Biochemist: The target is a nickel transporter from Methylothermaceae, possibly just one domain of it: MKLIPVIDLLQGQAVMALRGQRQSYQPLSTPLCPDSRPEQVIEAYLGLYPFDCIYIADLDSIQSQGNNHKTITSLQRRFPHLQFWVDAGYPTLPHSPYIIPVIGSESLQPSDLEVLPSLSGNWILSLDFNGNGFLGPLELLENTMQWPKSVIIMTLAKVGSLEGPDWNRLRSVVQRDPSRHWIAAGGIRHQQDCNRLARFGIHCVLVASALHYGKIKL

The starting minibinder is: MSSSGETEEEREERRILMKELRKLPWALYKIHRGIFKEEEAQAAGESTNSPFAGFSDETLEAMKEILREVMFLIRQAINELEDLENQ

Structure prediction before any mutation:
């Protein structure tokens, strides 16, 4: 199981994500890292394990309320061994060879689907779900021909909860294309969850709370 | 390499190379991190006993730039070898 640590950025600070309810997010302060400065959070993650990848959500950019471009550039220069996966909210895309853009379905309109095949370079699709279901154009969820190699199943209602993955959601989505390079996100608690995900054909996970509270072995 | 002619020895050599390549980015990062810490100390006017003490700003910046490019190229090589492994 490959673990990818997560940072959510709001106004240059790391914040604690909870169930996708972004208005309630607070500056990060956890047993792993009592500091909300994102470089300190990454250093804390690297103190646990030599991770080779970091996922960043630029929440200001996703919500059209500014961006964290300078912060992300500084982090990449400080941690150049990390592959950076960044969701800046489509149509905002990171323009750096050192960053792989993540395009979340919540940021897409139906008319955007026509341009996705023409995107140059590697990118990652995030299929975003909340408590009410899929966020984004339903055609995208139904037409796997439009997907890139790597696809995240983002279950926002489970993010930060430590209540376990949305197993029914994960199974249903993976069955649409079982051989895809799948990444799971939301609710991952411990090694037993990772072992069950692997049986579903999911060998990569985004994790935050389980790392911050020492719930997952490395 | 995905090939019907690949020997067991060739597969083992690729596995060993891949193992060594995966170690390199972390090792190079530790050197890079040491350079960043020296720069922070110099900016704060602090004395250090680091191996980089007394290096010029120009040398420190050149070392960071070279290490960044090397780590990037190694990561690209790892990705290409993993793609070949999956064929």
């Amino acid at each position: 199981m490959k673990l990818i640590p997560v940072i959510d950025l709001l106004q240059g600070q790391a914040v604690m994500a909870l169930r996708g309810q972004r208005q309630s997010y607070q500056p990060l302060s956890t047993p792993l890292c009592p500091d909300s400065r994102p470089e300190q959070v990454i250093e804390a993650y690297l103190g646990l394990y030599p991770f080779d990848c970091i996922y960043i959500a630029d929440l200001d950019s996703i919500q059209s309320q500014g961006n964290n471009h300078k912060t992300i550039t500084s982090l990449q220069r400080r941690f150049p061994h990390l592959q950076f996966w960044v969701d800046a909210g489509y149509p905002t895309l990171p323009h750096s060879p050192y960053i792989i853009p993540v395009i979340g379905s919540e940021s897409l309109q139906p008319s955007d689907l026509e341009v996705l095949p023409s995107l140059s370079g590697n990118w990652i699709l995030s299929l975003d779900f909340n408590g009410n279901g899929f966020l984004g154009p339903l055609e995208l969820l139904e037409n796997t021909m439009q997907w890139p190699k790597s696809v995240i199943i983002m279950t926002l209602a489970k993010v930060g909860s430590l209540e376990g993955p949305d197993w029914n959601r994960l199974r249903s989505v993976v069955q649409r294309d079982p051989s895809r390079h799948w990444i799971a996100a939301g609710g991952i608690r411990h090694q037993q969850d990772c072992n069950r995900l692997a049986r579903f054909g999911i060998h990569c996970v985004l994790v935050a709370s389980a790392l911050h509270y020492g719930k997952i072995k490395l | 390499m995905s090939s019907s002619g690949e020997t067991e020895e060739e597969r083992e050599e690729r596995r060993i190379l891949m193992k060594e390549l995966r170690k390199l980015p972390w090792a190079l990062y530790k050197i890079h991190r040491g350079i960043f810490k020296e720069e922070e100390a110099q900016a704060a006017g602090e004395s250090t006993n680091s191996p980089f003490a007394g290096f010029s700003d120009e040398t420190l910046e050149a070392m960071k730039e070279i290490l960044r490019e090397v780590m990037f190229l190694i990561r690209q090589a790892i990705n290409e070898l993993e793609d070949l492994e999956n064929q």

Structural biologist: All structures and binding effects here are predicted from modelled interfaces, not measured.

Biochemist: The first candidate edits the binder with Trp26Glu, Phe36Tyr and Asp83Asn. Would dropping it mean missing a better binder?

Structural biologist: No, predicted binding declines. Trp26, in the binder's first helix, rests on target Leu46, Pro50 and His81, whereas glutamate only grazes Pro50. Tyr36 keeps target Arg78 but loses Arg77, and Asn83, in the second helix, gives up a salt bridge to target Lys149. Charge probably suits that largely nonpolar patch at 26 poorly, though any edit could contribute.

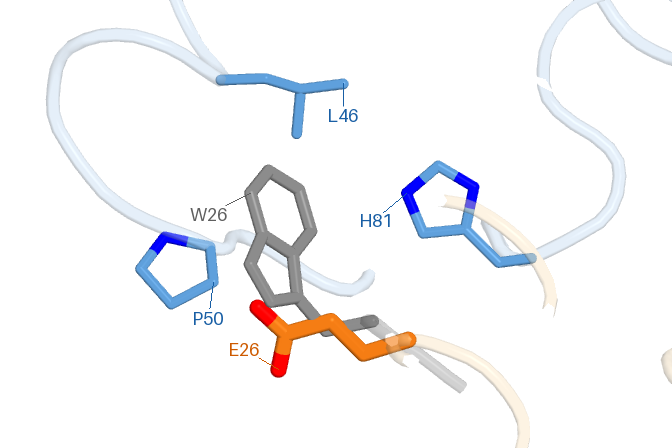
Trp26Glu beside target Leu46, Pro50 and His81, with the old side chain gray, the new one orange and target residues blue. The close-ups each come from a single predicted structure, whose polar contacts are dashed; a bond that most other predictions lack is treated as absent in the text.

Biochemist: How is binding affected by Glu40Gln, Arg68Lys and Asn79Asp?

Structural biologist: Very negatively, the predictions say. In the starting design, Glu40 forms a salt bridge with target Arg78, Arg68 hydrogen-bonds to target Gln76 and lies against Pro80 and Tyr98, and Asn79 brushes target Gln83. The candidate has no reliable placement, so its contacts are unknown. Neutralizing Glu40 may be part of the cost.

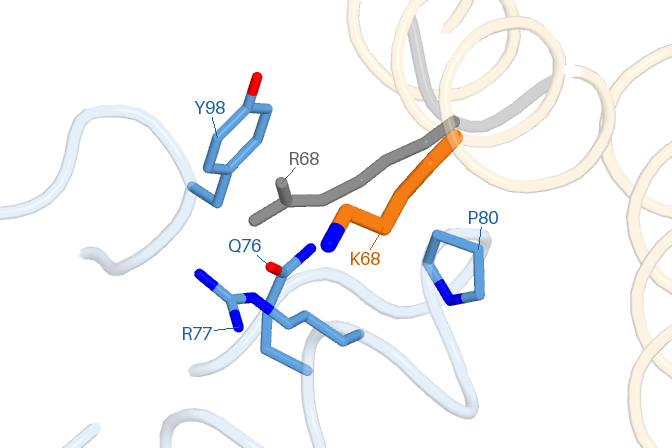
Arg68Lys, laid onto the earlier design's pose, with target Gln76, Arg77, Pro80 and Tyr98.

Biochemist: Can Glu40Ile, Arg68Pro and Met71Ala out-bind the starting design?

Structural biologist: No, they are predicted to fall far short. Again no trustworthy pose emerges. Isoleucine cannot pair with target Arg78, proline tends to disrupt helices like the one holding position 68, and alanine lacks Met71's reach toward target Pro80 and His81. Each is a plausible cause.

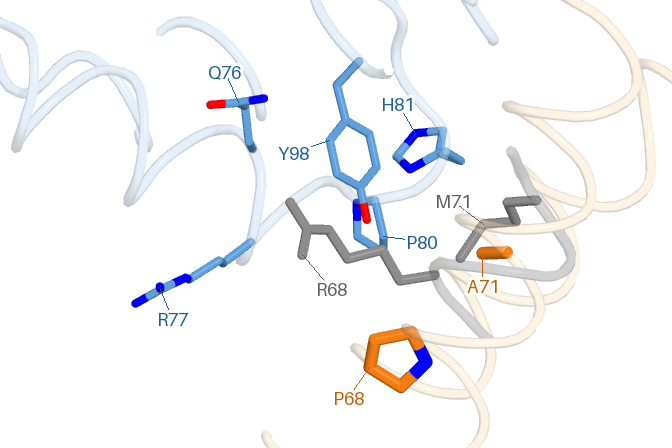
Arg68Pro and Met71Ala with target Gln76, Arg77, Pro80, His81 and Tyr98.

Biochemist: With Met71Phe and Arg75Ala, would the binder lose grip?

Structural biologist: Yes, its modelled grip loosens. Phe71 keeps methionine's contacts with target Pro80 and His81 and adds a backbone hydrogen bond to Tyr98. Arg75 only skims target His81 and Gln83, while Ala75 sits against Pro97 and Tyr98. Meanwhile binder Arg68 and Glu69 lose target Tyr98, and Arg68 also leaves Pro80. That rearrangement of the second helix's contacts may outweigh the gains.

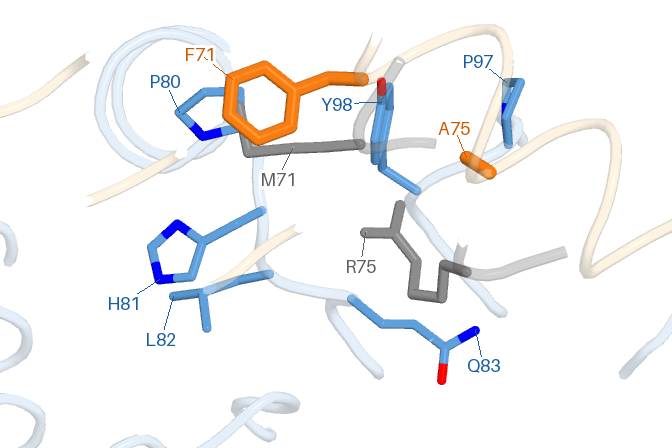
Met71Phe and Arg75Ala with target Pro80, His81, Leu82, Gln83, Pro97 and Tyr98.

Biochemist: Is binding enhanced by Pro25Asn and His32Tyr?

Structural biologist: Yes, predicted binding improves, and this becomes the current lead. Asn25 settles against target His81, which proline hardly reaches. Tyr32 retains histidine's packing on target Arg78 and Pro80 and adds a hydrogen bond to Arg77's backbone, plausibly through its hydroxyl. Binder Arg22 and Lys37 gain salt bridges to target Asp52 and Glu43, respectively, although Arg68 and Glu69 lose their hydrogen bonds. Neither edit can take sole credit.

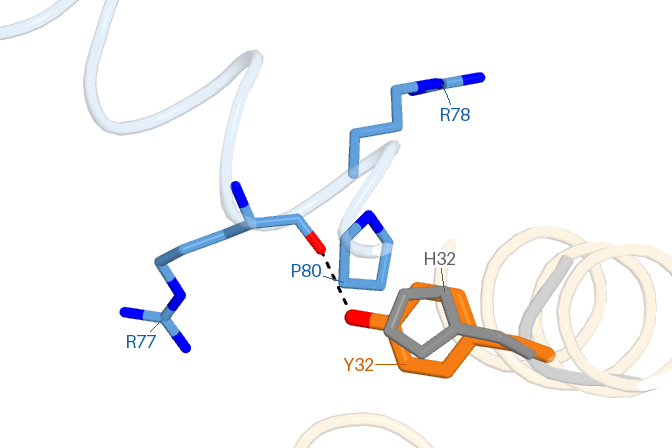
His32Tyr with target Arg77, Arg78 and Pro80.

Biochemist: Suppose I leave out the candidate adding Tyr29Trp, Phe72Leu and Asn86Lys. Would I miss a better binder?

Structural biologist: Yes, keep it; it is predicted to bind better and becomes the current lead. Trp29 preserves tyrosine's contacts with target Leu46, Phe79 and His81, reaches Glu43 and hydrogen-bonds to Arg78's backbone. A larger ring with an NH donor seems to suit this spot. Leu72 keeps target Tyr98 and trades Pro97 for Pro80. Near the second helix's end, Lys86 exchanges asparagine's contact with target Lys149 for a hydrogen bond to Ser150 and packing on His181. All three carry forward, their individual shares unknown.

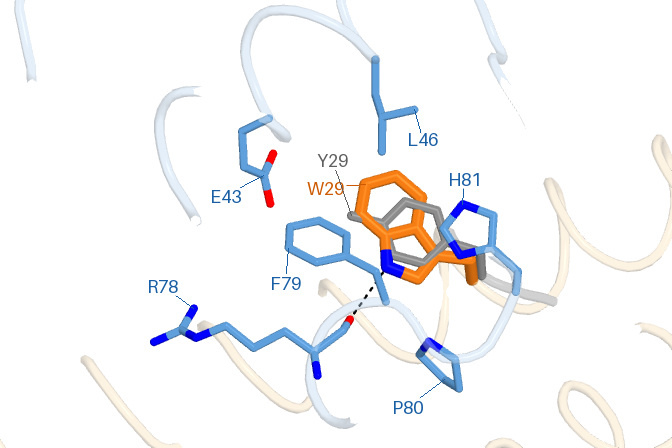
Tyr29Trp with target Glu43, Leu46, Arg78, Phe79, Pro80 and His81.

Biochemist: What do Lys64Leu and Glu82Gln do to binding?

Structural biologist: Very little in the predictions, so the current lead stays. Neither residue at 64 holds a steady target contact. Gln82 removes a negative charge near target Asp52 but finds no partner. Perhaps that repulsion is mild, or small contact shifts elsewhere offset the relief.

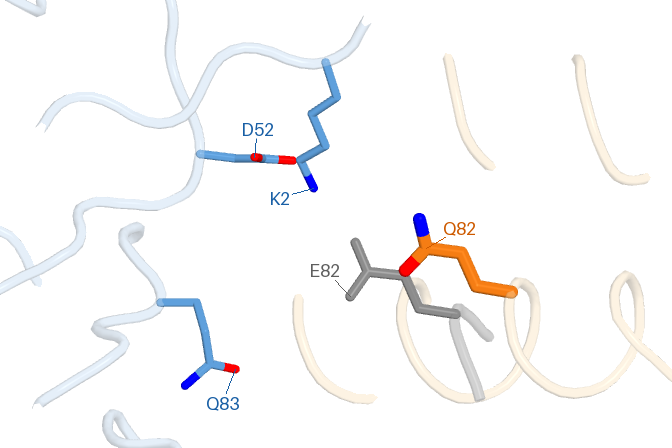
Glu82Gln with target Lys2, Asp52 and Gln83.

Biochemist: Can Glu40Trp, Leu72Val and Asn79Thr beat the current lead?

Structural biologist: No, computed binding falls short. Trp40 lies against target Arg78 but forfeits the salt bridge. The shorter Val72 keeps target Tyr98 and loses Pro80. Thr79 preserves the hydrogen bond that Asn79 now makes to target Gln83, so I suspect the other two edits more. Binder Arg75 also loses its hydrogen bond to target His81's backbone.

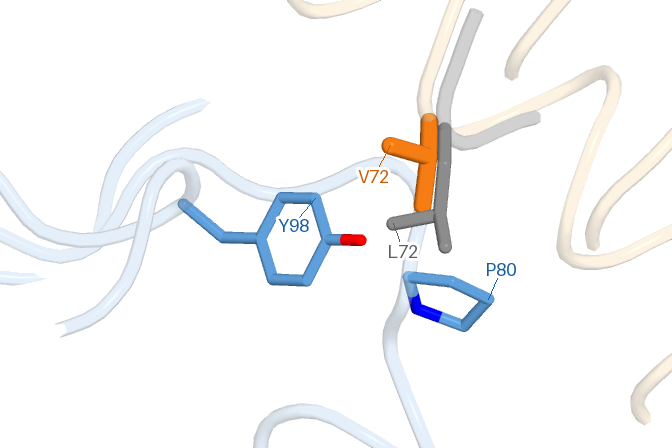
Leu72Val with target Pro80 and Tyr98.

Biochemist: Would Arg75Trp with Asn79Asp loosen the grip?

Structural biologist: Yes, the predicted grip loosens greatly. In the current lead, Arg75 forms a salt bridge with target Asp52, hydrogen-bonds to the backbones of Asp52 and His81, and lies along Leu82 and Gln83. Tryptophan packs broadly and keeps the His81 bond, but loses both polar links to Asp52. Asp79 loses the hydrogen bond to target Gln83, and binder Asp83 and Lys86 lose theirs to target Asn122 and Ser150. Bulk apparently cannot make up for this polar network.

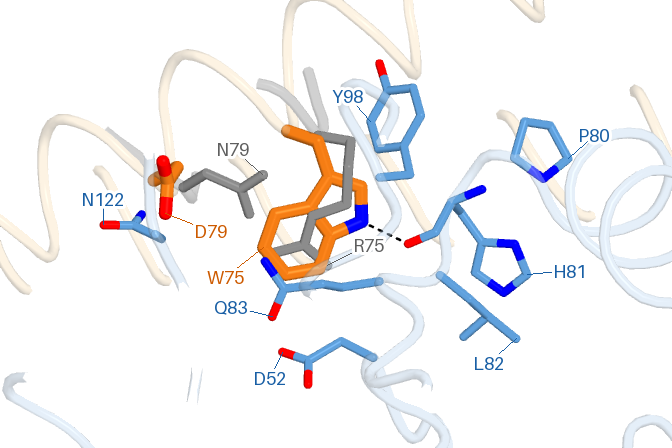
Arg75Trp and Asn79Asp with target Asp52, Pro80, His81, Leu82, Gln83, Tyr98 and Asn122.

Biochemist: Do Asn25Asp, Tyr32Trp and Arg33Tyr enhance binding?

Structural biologist: No, predicted binding is sharply diminished, and the pose is too uncertain to read. The edits put a charge where Asn25 meets target His81, replace the tyrosine that bonds to target Arg77's backbone, and remove Arg33's salt bridge to target Glu43. I cannot say which matters most.

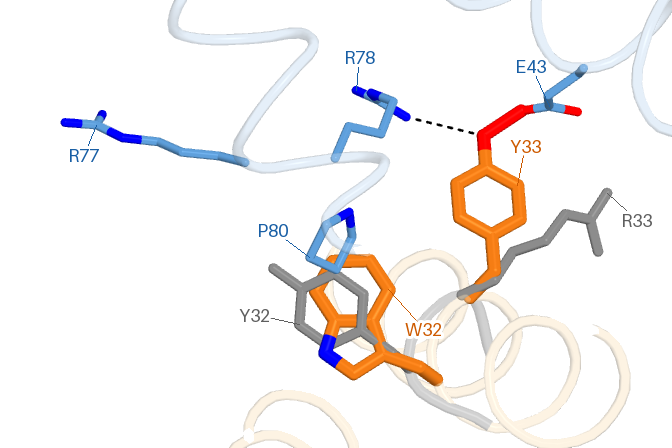
Tyr32Trp and Arg33Tyr with target Glu43, Arg77, Arg78 and Pro80.

Biochemist: If I drop Met18Ile with Trp26Phe, am I passing up a better binder?

Structural biologist: No, it is expected to bind about the same. Neither residue at 18 engages the target steadily, and Phe26 covers target Leu46 and Pro50 as tryptophan does. A smaller aromatic ring seems sufficient there.

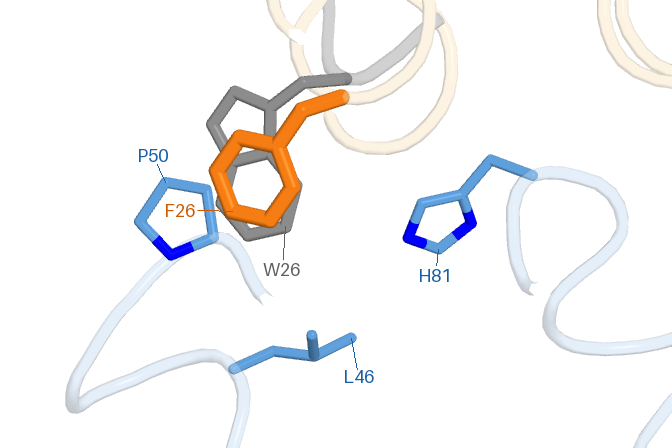
Trp26Phe with target Leu46, Pro50 and His81.

Biochemist: How does binding respond to Leu73Ala and Gln87Asn?

Structural biologist: It hardly changes in the model. Position 73 has no lasting target contact either way. Asn87 hydrogen-bonds to target Lys149, which glutamine merely brushes, but a bond from the binder's probably flexible tip may be worth little.

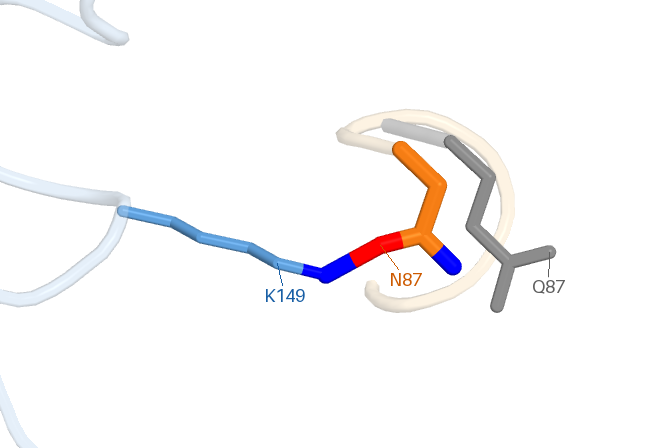
Gln87Asn with target Lys149.

Biochemist: Can Arg22Ile with Trp26Phe out-bind the current lead?

Structural biologist: No, the prediction is a tie. Ile22 touches target Asp52 without arginine's salt bridge, and Phe26 again holds target Leu46 and Pro50. Binder Lys37 regains a salt bridge to target Glu43 that the current lead lacks, which might compensate.

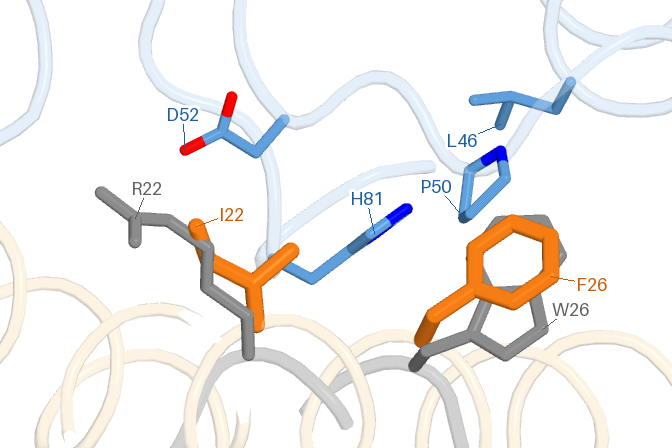
Trp26Phe and Arg22Ile with target Leu46, Pro50, Asp52 and His81.

Biochemist: Would Arg22Ile, Trp26Phe and Leu73Ala together cost any grip?

Structural biologist: No, the modelled grip stays about the same. Ile22, Phe26 and Lys37 behave as in the previous candidate, and Ala73 has no steady partner. Since Leu73Ala is the only difference between the two, it appears neutral.

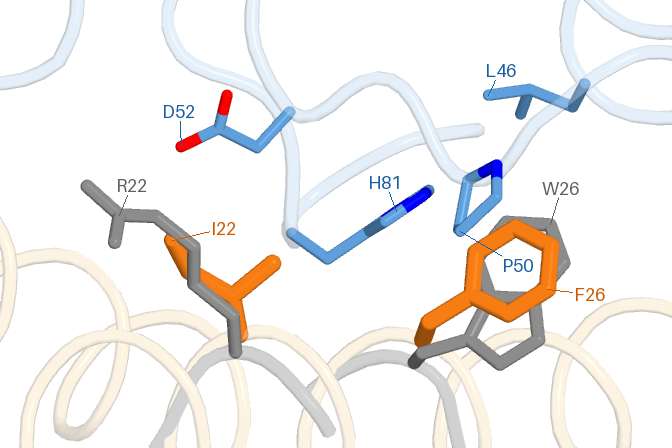
Trp26Phe and Arg22Ile with target Leu46, Pro50, Asp52 and His81.

Biochemist: Is binding enhanced by Arg75His and Asn79Ser?

Structural biologist: No, it is predicted to weaken. His75 rests on target Gln83 and Tyr98 but loses arginine's salt bridge to Asp52 and its bonds to the target backbone. Ser79 loses the hydrogen bond to target Gln83. Both side chains are probably too short, and histidine is usually uncharged.

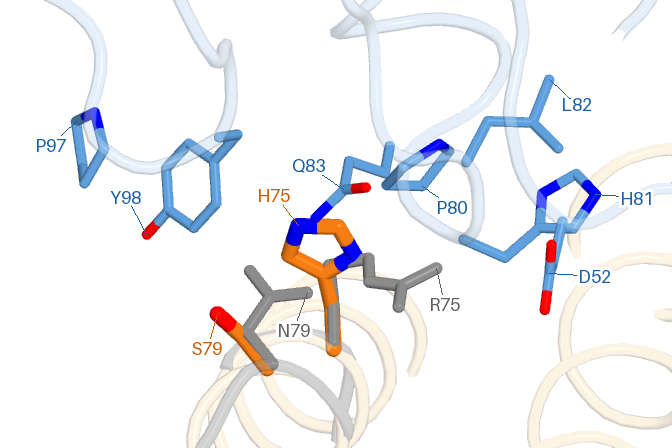
Arg75His and Asn79Ser with target Asp52, Pro80, His81, Leu82, Gln83, Pro97 and Tyr98.

Biochemist: Which design comes out best overall?

Structural biologist: The one carrying Pro25Asn, His32Tyr, Tyr29Trp, Phe72Leu and Asn86Lys. It has a confidently modelled interface and is predicted to bind far better than the start: MSSSGETEEEREERRILMKELRKLNWALWKIYRGIFKEEEAQAAGESTNSPFAGFSDETLEAMKEILREVMLLIRQAINELEDLEKQ

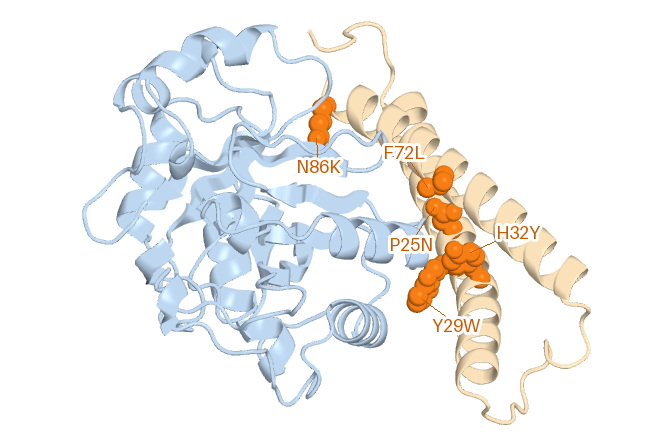
The whole final complex, with the target pale blue, the binder pale orange and side chains that differ from the start as orange spheres.

Biochemist: What does this target want from a binder?

Structural biologist: The predictions favor aromatic packing from the first helix: tryptophan or phenylalanine at 26 over target Leu46 and Pro50, plus Trp29 and Tyr32, which also hydrogen-bond to the target backbone at Arg78 and Arg77. Beside them, neutral Asn25 meets target His81, while Arg33 and Glu40 pair with the opposite charges of target Glu43 and Arg78.

On the second helix, they favor Arg68, Met71 and Leu72 around target Pro80, followed by polar side chains with enough reach: Arg75 to target Asp52, Asn79 to Gln83 and Lys86 to Ser150. Binder positions 18, 22, 64, 73, 82 and 87 tolerate the edits tried.

The predictions argue against acidic residues at 25, 26 or 79, proline at 68, shrinking 71 or 72, and replacing Arg33, Glu40 or Arg75. Those edits all come in combinations, so each warning is an inference.